Minibinder variants against a META domain-containing protein

Target, META domain-containing protein: MKNIFYLTFVIILLSFNSKAQSIDKDTLFFKFDRNYILGAKDGSDDFLLADSNSDGTFYFERKETTYNLKSKKVKCLKKFIHNSEFYRKKNHRKLNDFRLYEYFEKYVVFLVNKNEYIHVESRFEIE

Starting binder: MRLRMRIDPGDPEDMQFMRQYQDALDYAEDNDLEDDEELMEMLRRDFRRFKRSRRRRARRGGGVKVRFRDR

The predicted pose of the binder on its target:
């Protein structure tokens, strides 16, 4: 009878490990365009978007920098956002910071400057 | 200076409110209701109540660091 409990215990452990290992995020690479991606004025390592204009603020929190990552495609962030559903031309509510956050928080994001790959975490704050 | 609160994607209450609030703003925009002062004030009131409740939870829970920004 101990063999049955052993097997059940092992299956449960494998299930937990498999669940943890199945949490993968796809990776996005954006050019670090300093005309669109602005440094925060409060001395933090945060990056703000030039279009931010909502009842809350999407921003990137700078993490580590790595080098020579193998990437397939580096996109233009401004163009990506302006062609998306998160950017509306109607009214003065052009960028929807919260919807942008909902999208980006599901991804690993890098800002790319030459051979520098700046890992950032997507964040959203309200006043 | 204003108190700023980071929204936690793992907090279903925060995420649900923000989604519902944005849905209401989008509905108003899509239906040309932004000139309806009563509706828009109601939405602003709901957001203010949410912010007050969030600040109280942050102080009691201590899980989310409250920041002050000059921006």
């Amino acid at each position: 009878m101990k063999n049955i409990f052993y097997l059940t215990f092992v299956i449960i452990l494998l299930s937990f490990n498999s669940k943890a290992q199945s949490i993968d995020k796809d990776t996005l690479f954006f050019k670090f365009d300093r005309n669109y991606i602005l440094g925060a004025k409060d001395g933090s390592d945060d990056f703000l978007l030039a279009d931010s204009n909502s009842d809350g603020t999407f921003y990137f929190e700078r993490k580590e920098t790595t080098y020579n990552l193998k990437s397939k495609k580096v996109k233009c962030l401004k163009k990506f956002i302006h062609n998306s559903e998160f950017y509306r031309k109607k009214n003065h509510r052009k960028l929807n910071d919260f919807r942008l956050y909902e999208y980006f928080e599901k991804y690993v994001v890098f800002l790319v400057n030459k051979n520098e790959y700046i890992h950032v975490e997507s964040r959203f704050e309200i006043e | 200076m204003r108190l700023r609160m980071r929204i936690d994607p793992g907090d279903p209450e925060d995420m649900q409110f923000m989604r519902q609030y944005q849905d209401a703003l989008d509905y108003a925009e899509d239906n040309d209701l932004e000139d309806d002062e009563e509706l828009m004030e109601m939405l602003r009131r709901d957001f203010r109540r949410f912010k007050r409740s969030r600040r109280r939870r942050a102080r009691r829970g201590g899980g989310v660091k409250v920041r002050f920004r000059d921006r």

All structures and binding changes here are computed predictions of each variant's interface, not measurements.

1. The starting binder, the first parent, receives R2→Y, I7→V and R19→N. R2 touches target E127, loop residue I7 touches target F124 and I126, and R19 in helix 1 lies on target F98 and salt-bridges E102. The variant's affinity is estimated to be lower than the parent's. Y2 still touches E127. V7 keeps its backbone hydrogen bond to F124 but misses I126, and N19 trades the salt bridge for hydrogen bonds. Either loss may matter.

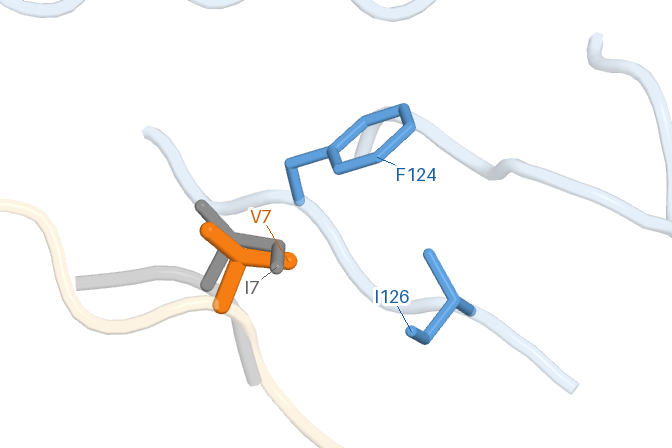
I7→V beside target F124 and I126, with the old side chain gray, the new one orange and target residues blue. Here and below, any dashes link polar atoms that lie close in one sampled model; the text follows the consensus of the predictions, so the two can differ.

2. The replacements are R19→E, L25→F and R69→H. R19 pairs with target E102, L25 grazes target D55 and R93, and R69 in strand 2 salt-bridges target D42, D46 and E125. This variant is expected to bind more weakly than the parent. F25 and H69 find no lasting partner, and E19 puts a negative charge near E102. Removing arginines that face acids is the likely cost.

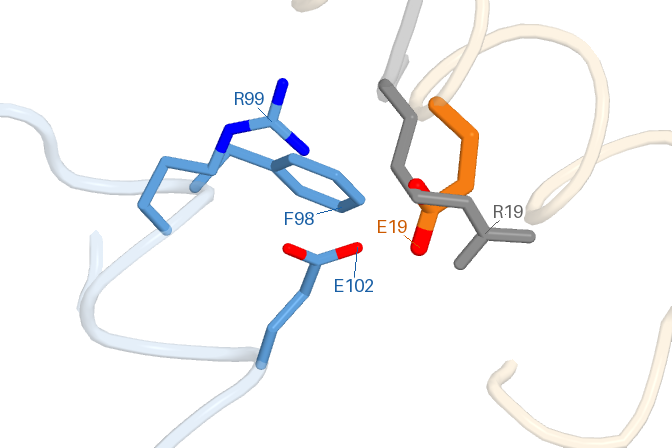
R19→E beside target F98, R99 and E102.

3. R2→F, R6→F and R69→K alter both strands. R2 touches target E127, R6 bonds to target Y59 and E61 beside R123, and R69 meets the acidic patch around target D46. Here the replacements lower predicted binding. F6 rests on target E125 without the old polar bonds, while F2 and K69 make no stable contact, suggesting that charge alone cannot reproduce R69's pairing.

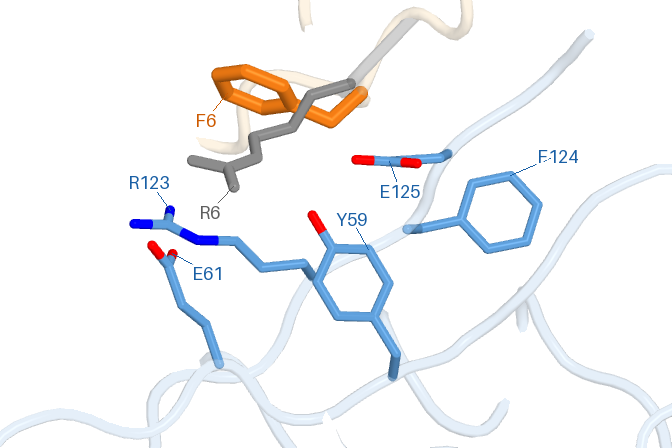
R6→F beside target Y59, E61, R123 and E125.

4. Helix 1 receives M18→S and D26→E. M18 lies against target F98 and F124, and D26 salt-bridges target R93 and R99. The binder is predicted to bind about as well as the parent. The pose shifts, S18 still touches both rings, and E26 engages target R88 and N96. The new contacts may offset those lost.

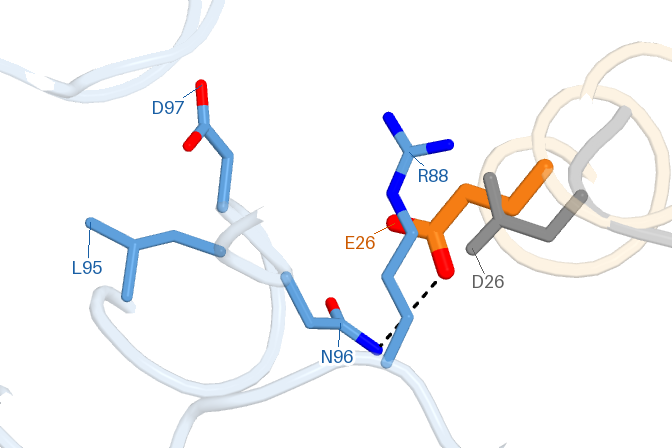
D26→E beside target R88 and N96, with the old binder laid onto the new pose.

5. This variant carries I7→R, M15→S and R69→Y. I7 contacts target F124 and I126, M15 covers target F98 and Y101, and R69 pairs with the target's acidic patch. Its affinity is estimated to be far lower than the parent's. No reliable pose emerges, so new contacts are unknown. Losing two hydrophobic side chains along with the salt bridges is a plausible cause.

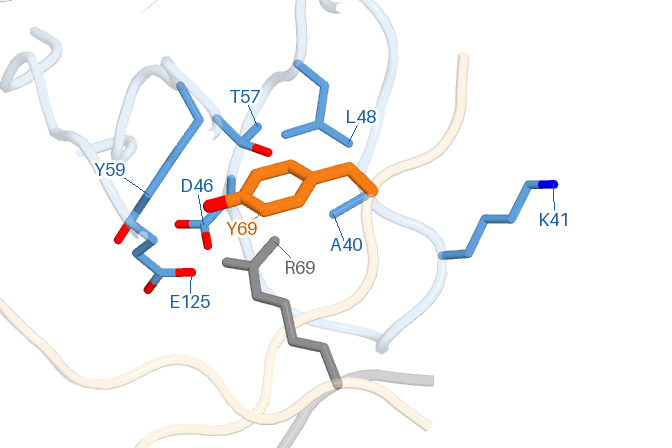
R69→Y, laid onto the parent's pose, near target D46, Y59 and E125.

6. Helix 2 receives F50→W and K51→A. Both old residues touch target I126, and K51 also hydrogen-bonds to the backbone of target E127. The variant is predicted to show weaker binding than the parent. W50 stays on I126, whereas A51 loses contact, which points to the missing lysine without excluding an effect of the larger ring.

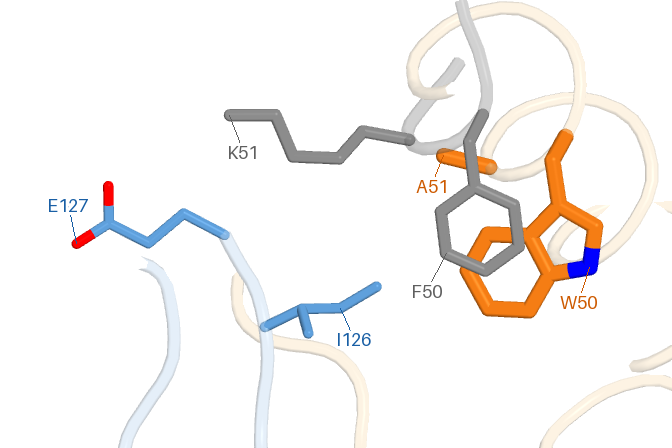
K51→A and F50→W beside target I126 and E127.

7. The replacements are R2→M, M18→A and E29→R. R2 touches target E127, M18 touches target F98 and F124, and E29 in helix 1 salt-bridges target R88 and R93. Here the changes lower modelled binding. In a shifted pose, M2 disengages, A18 keeps both rings, and R29 pairs with target D55. Reversing a charge beside two target arginines may drive the rearrangement.

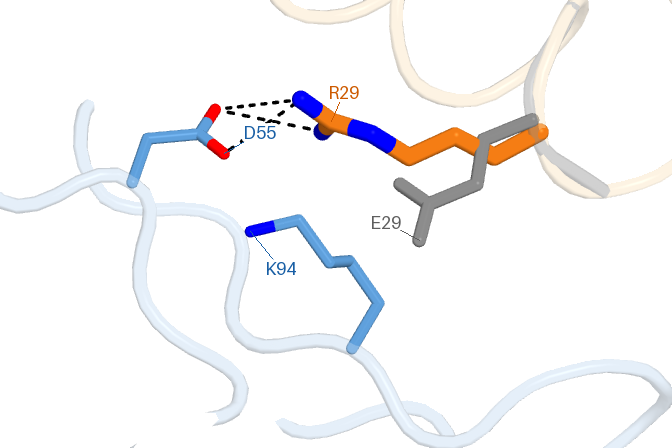
E29→R beside target D55 and K94, with the old binder laid onto the new pose.

8. Helix 1 receives Q16→E and Q22→F. Q16 has no lasting target contact, while Q22 hydrogen-bonds to target N96 and touches F98. The pair is predicted to make the binder bind far better. E16 stays off the interface, but F22 settles against target G56, F98 and F124, and binder D23 takes up a bond to N96. An aromatic ring filling this hydrophobic site is the likely explanation, although F22 is not tested alone. This variant becomes the parent.

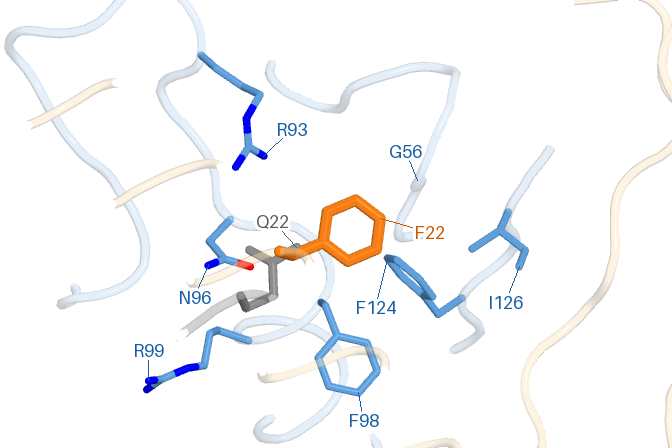
Q22→F among target G56, N96, F98 and F124.

9. This variant carries R4→N, I7→V and K51→L. R4 in strand 1 bonds to target S54, T57 and E125, I7 touches target F124 and I126, and K51 holds the target's E127 backbone. Its affinity is estimated to be far below the parent's. The binder cannot be placed with confidence. Weakening several holds on the target's C-terminal strand at once may be responsible.

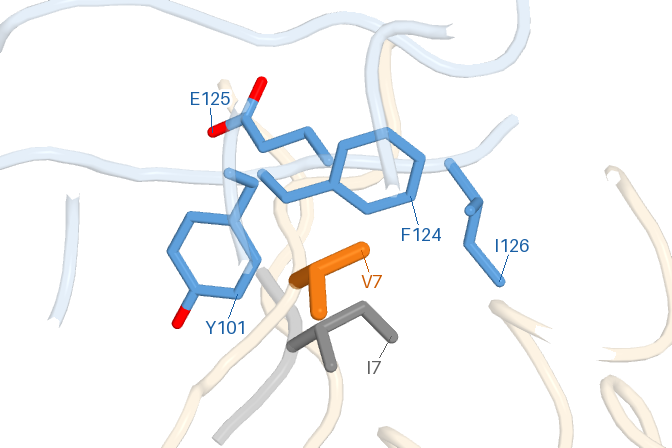
I7→V, laid onto the parent's pose, near target Y101, F124 and I126.

10. The replacements are G10→N and F22→M. Loop residue G10 has no regular partner, while F22 sits against target G56, F98 and F124. The variant is expected to bind much more weakly than the parent. N10 remains free, and M22 keeps only F98. A flexible methionine probably fills the site less well than a ring, though losing the loop glycine could contribute.

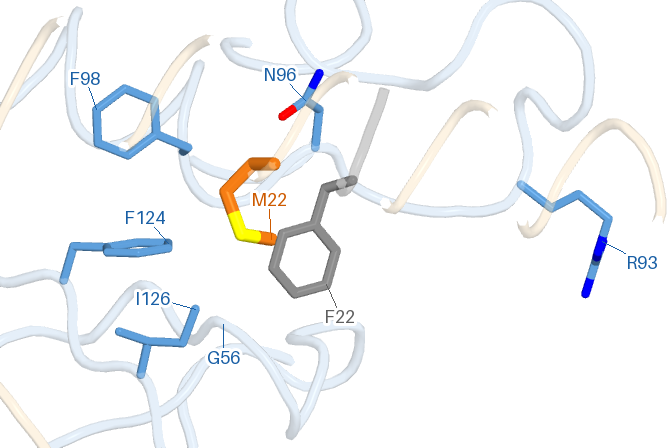
F22→M among target G56, F98 and F124.

11. K51→R and R67→L come together. K51 touches target I126 and bonds to the E127 backbone, and R67 in strand 2 salt-bridges target D46 and E125. Here predicted binding holds roughly steady, and the parent is retained. R51 preserves the backbone bond, while L67 loses contact. R67's salt bridges appear dispensable, perhaps because binder R69 serves the same acids.

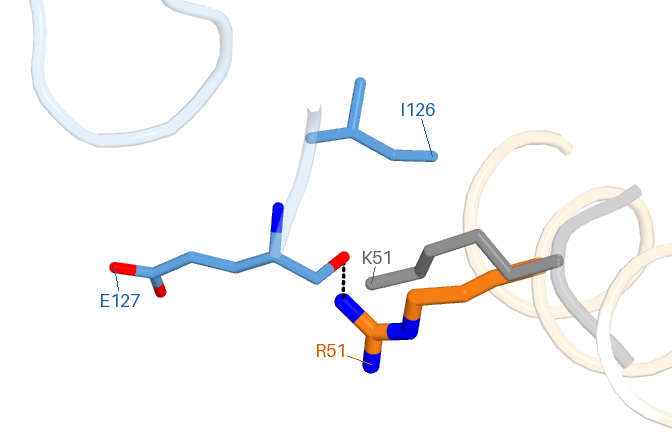
K51→R beside target I126 and E127.

12. This variant carries R6→E, E29→A and R52→E. R6 bonds to target Y59 and E61 and lies near R123, E29 salt-bridges target R88 and contacts N91 through R93, and R52 in helix 2 has no stable partner. The set is predicted to make the binder bind better. E6 pairs with R123, and A29 rests on R93. Binder E34 gains target H92, and binder R71 gains target D46. Turning repulsion at R123 into attraction plausibly helps, but no replacement is isolated. This variant becomes the parent.

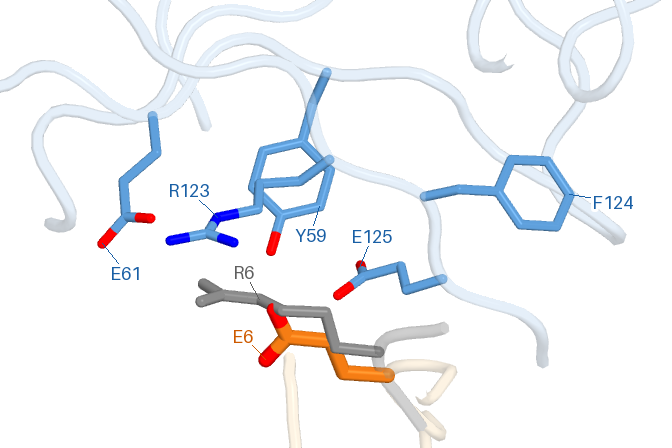
R6→E beside target Y59, E61 and R123.

13. The replacements are R19→L, D70→N and R71→H. R19 touches target F98 and R99 and pairs with E102, D70 grazes target D42, and terminal R71 salt-bridges target D42, D46 and E125. Affinity is estimated to be lower than the parent's. L19 keeps the packing without the salt bridge, N70 changes little, and H71 disengages. Lost charge pairing again seems the likely cause.

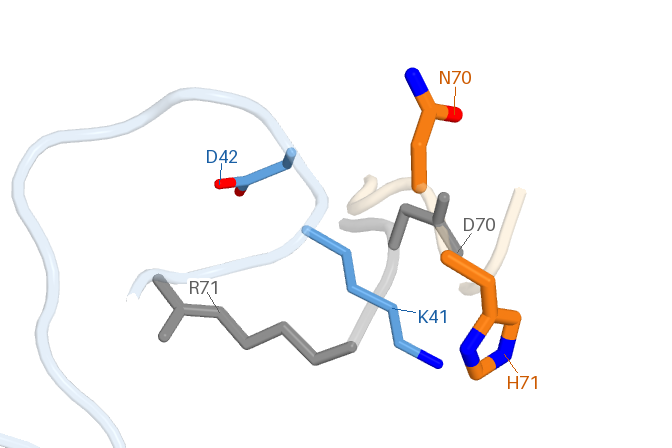
R71→H and D70→N near target K41 and D42, with the old binder laid onto the new pose.

14. R4→Y, F22→M and A29→E come together. R4 bonds to target S54, T57 and E125, F22 contacts target D55, G56, F98, F124 and I126, and A29 touches target R93. The variant is predicted to show far weaker binding than the parent. Y4 retains packing but no polar bonds, and M22 reaches only F98 and F124. E29's salt bridges to target R88 and K94 apparently cannot compensate.

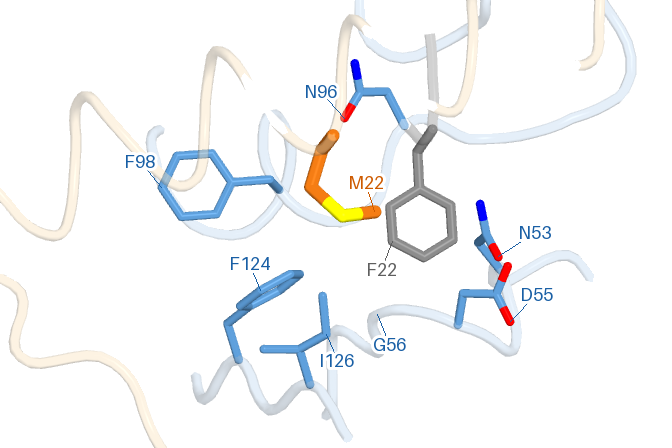
F22→M among target D55, G56, F98, F124 and I126.

15. This variant carries M5→K and F22→H. M5 in strand 1 meets target I126 through both backbone and side chain, and F22 occupies the site beside target F98 and F124. Here the replacements sharply lower predicted binding. No dependable pose results. Both put polar groups against hydrophobic surface, where shedding water is probably costly.

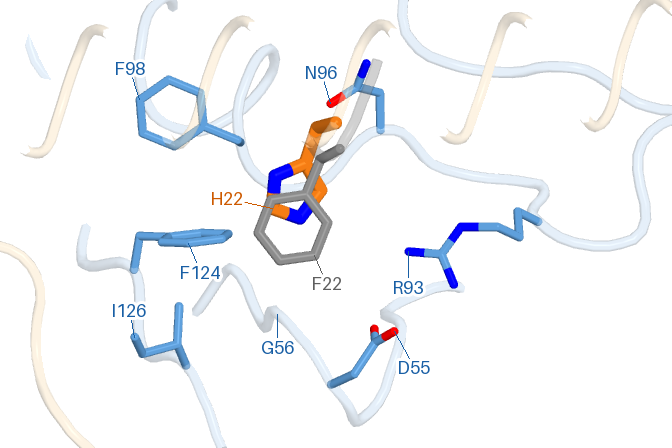
F22→H among target G56, F98, F124 and I126.

16. The replacements are A29→L, F50→E and K51→N. A29 touches target R93, F50 brushes target I126, and K51 contacts target I126 and E127. They are predicted to make the binder bind far worse. Its placement is too uncertain to read contacts from. A new acid and a lost lysine near the target's acidic C-terminus may be unfavorable, and F50 may also support the binder's fold.

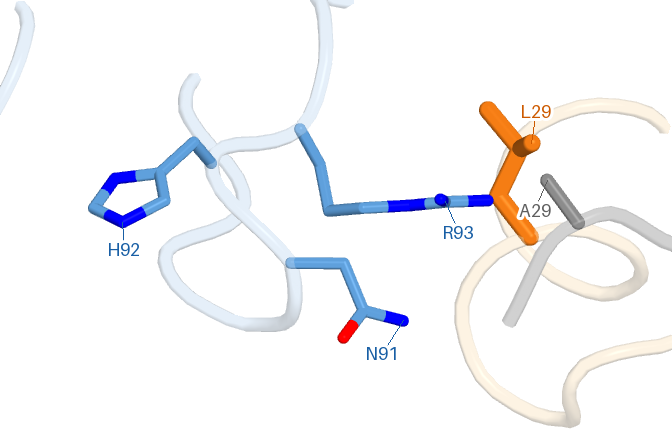
A29→L beside target N91, H92 and R93.

17. Two loops receive P9→K and E34→R. P9 grazes target Y101, and E34 touches and hydrogen-bonds to target H92. The variant's affinity is estimated to be close to that of the parent, which is retained. K9 only skims the target and R34 keeps the H92 contacts, suggesting that either charge serves at position 34.

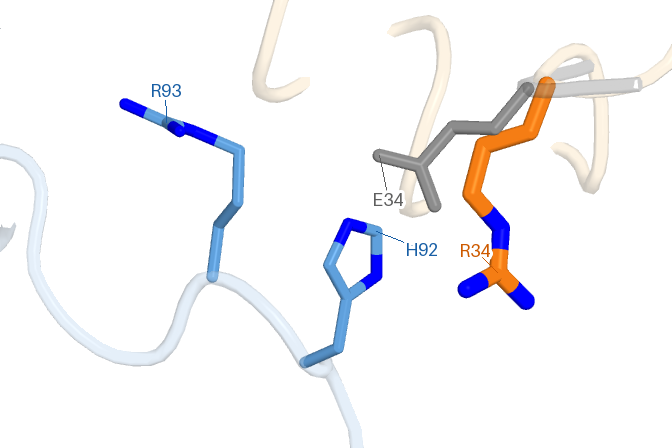
E34→R beside target H92 and R93.

The best design is variant 12, which carries R6→E, Q16→E, Q22→F, E29→A and R52→E and is predicted to bind far better than the start.

Final binder: MRLRMEIDPGDPEDMEFMRQYFDALDYAADNDLEDDEELMEMLRRDFRRFKESRRRRARRGGGVKVRFRDR

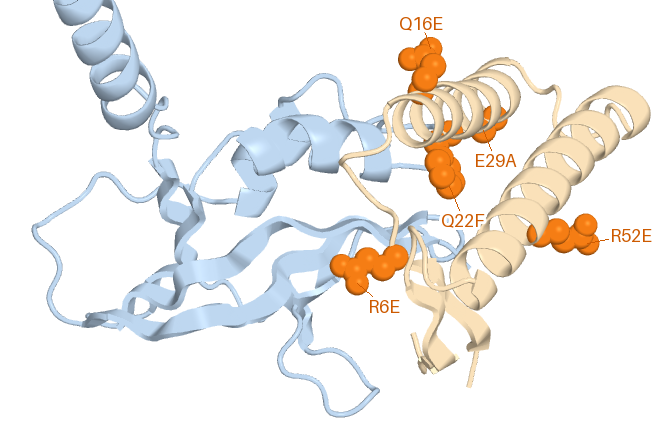
The final complex, with the target pale blue, the binder pale orange and side chains that differ from the start as orange spheres.

The predictions favor a hydrophobic center over target F98, F124 and I126, with phenylalanine at binder position 22 supported by M5, I7 and M15. Around it they favor matched charges: binder R4, R69 and R71 toward the target's acidic patch of D42, D46 and E125, binder R19 toward target E102, and probably binder E6 toward target R123. Binder position 51 suits lysine or arginine, either of which reaches the target's E127 backbone, while positions 9, 34 and 67 appear tolerant.

The predictions disfavor methionine or histidine at position 22, polar residues in the hydrophobic center, a shorter side chain at position 7, and removal of the basic residues at 4, 19, 51, 69 and 71. Because every variant combines replacements, these preferences for single positions remain inferences.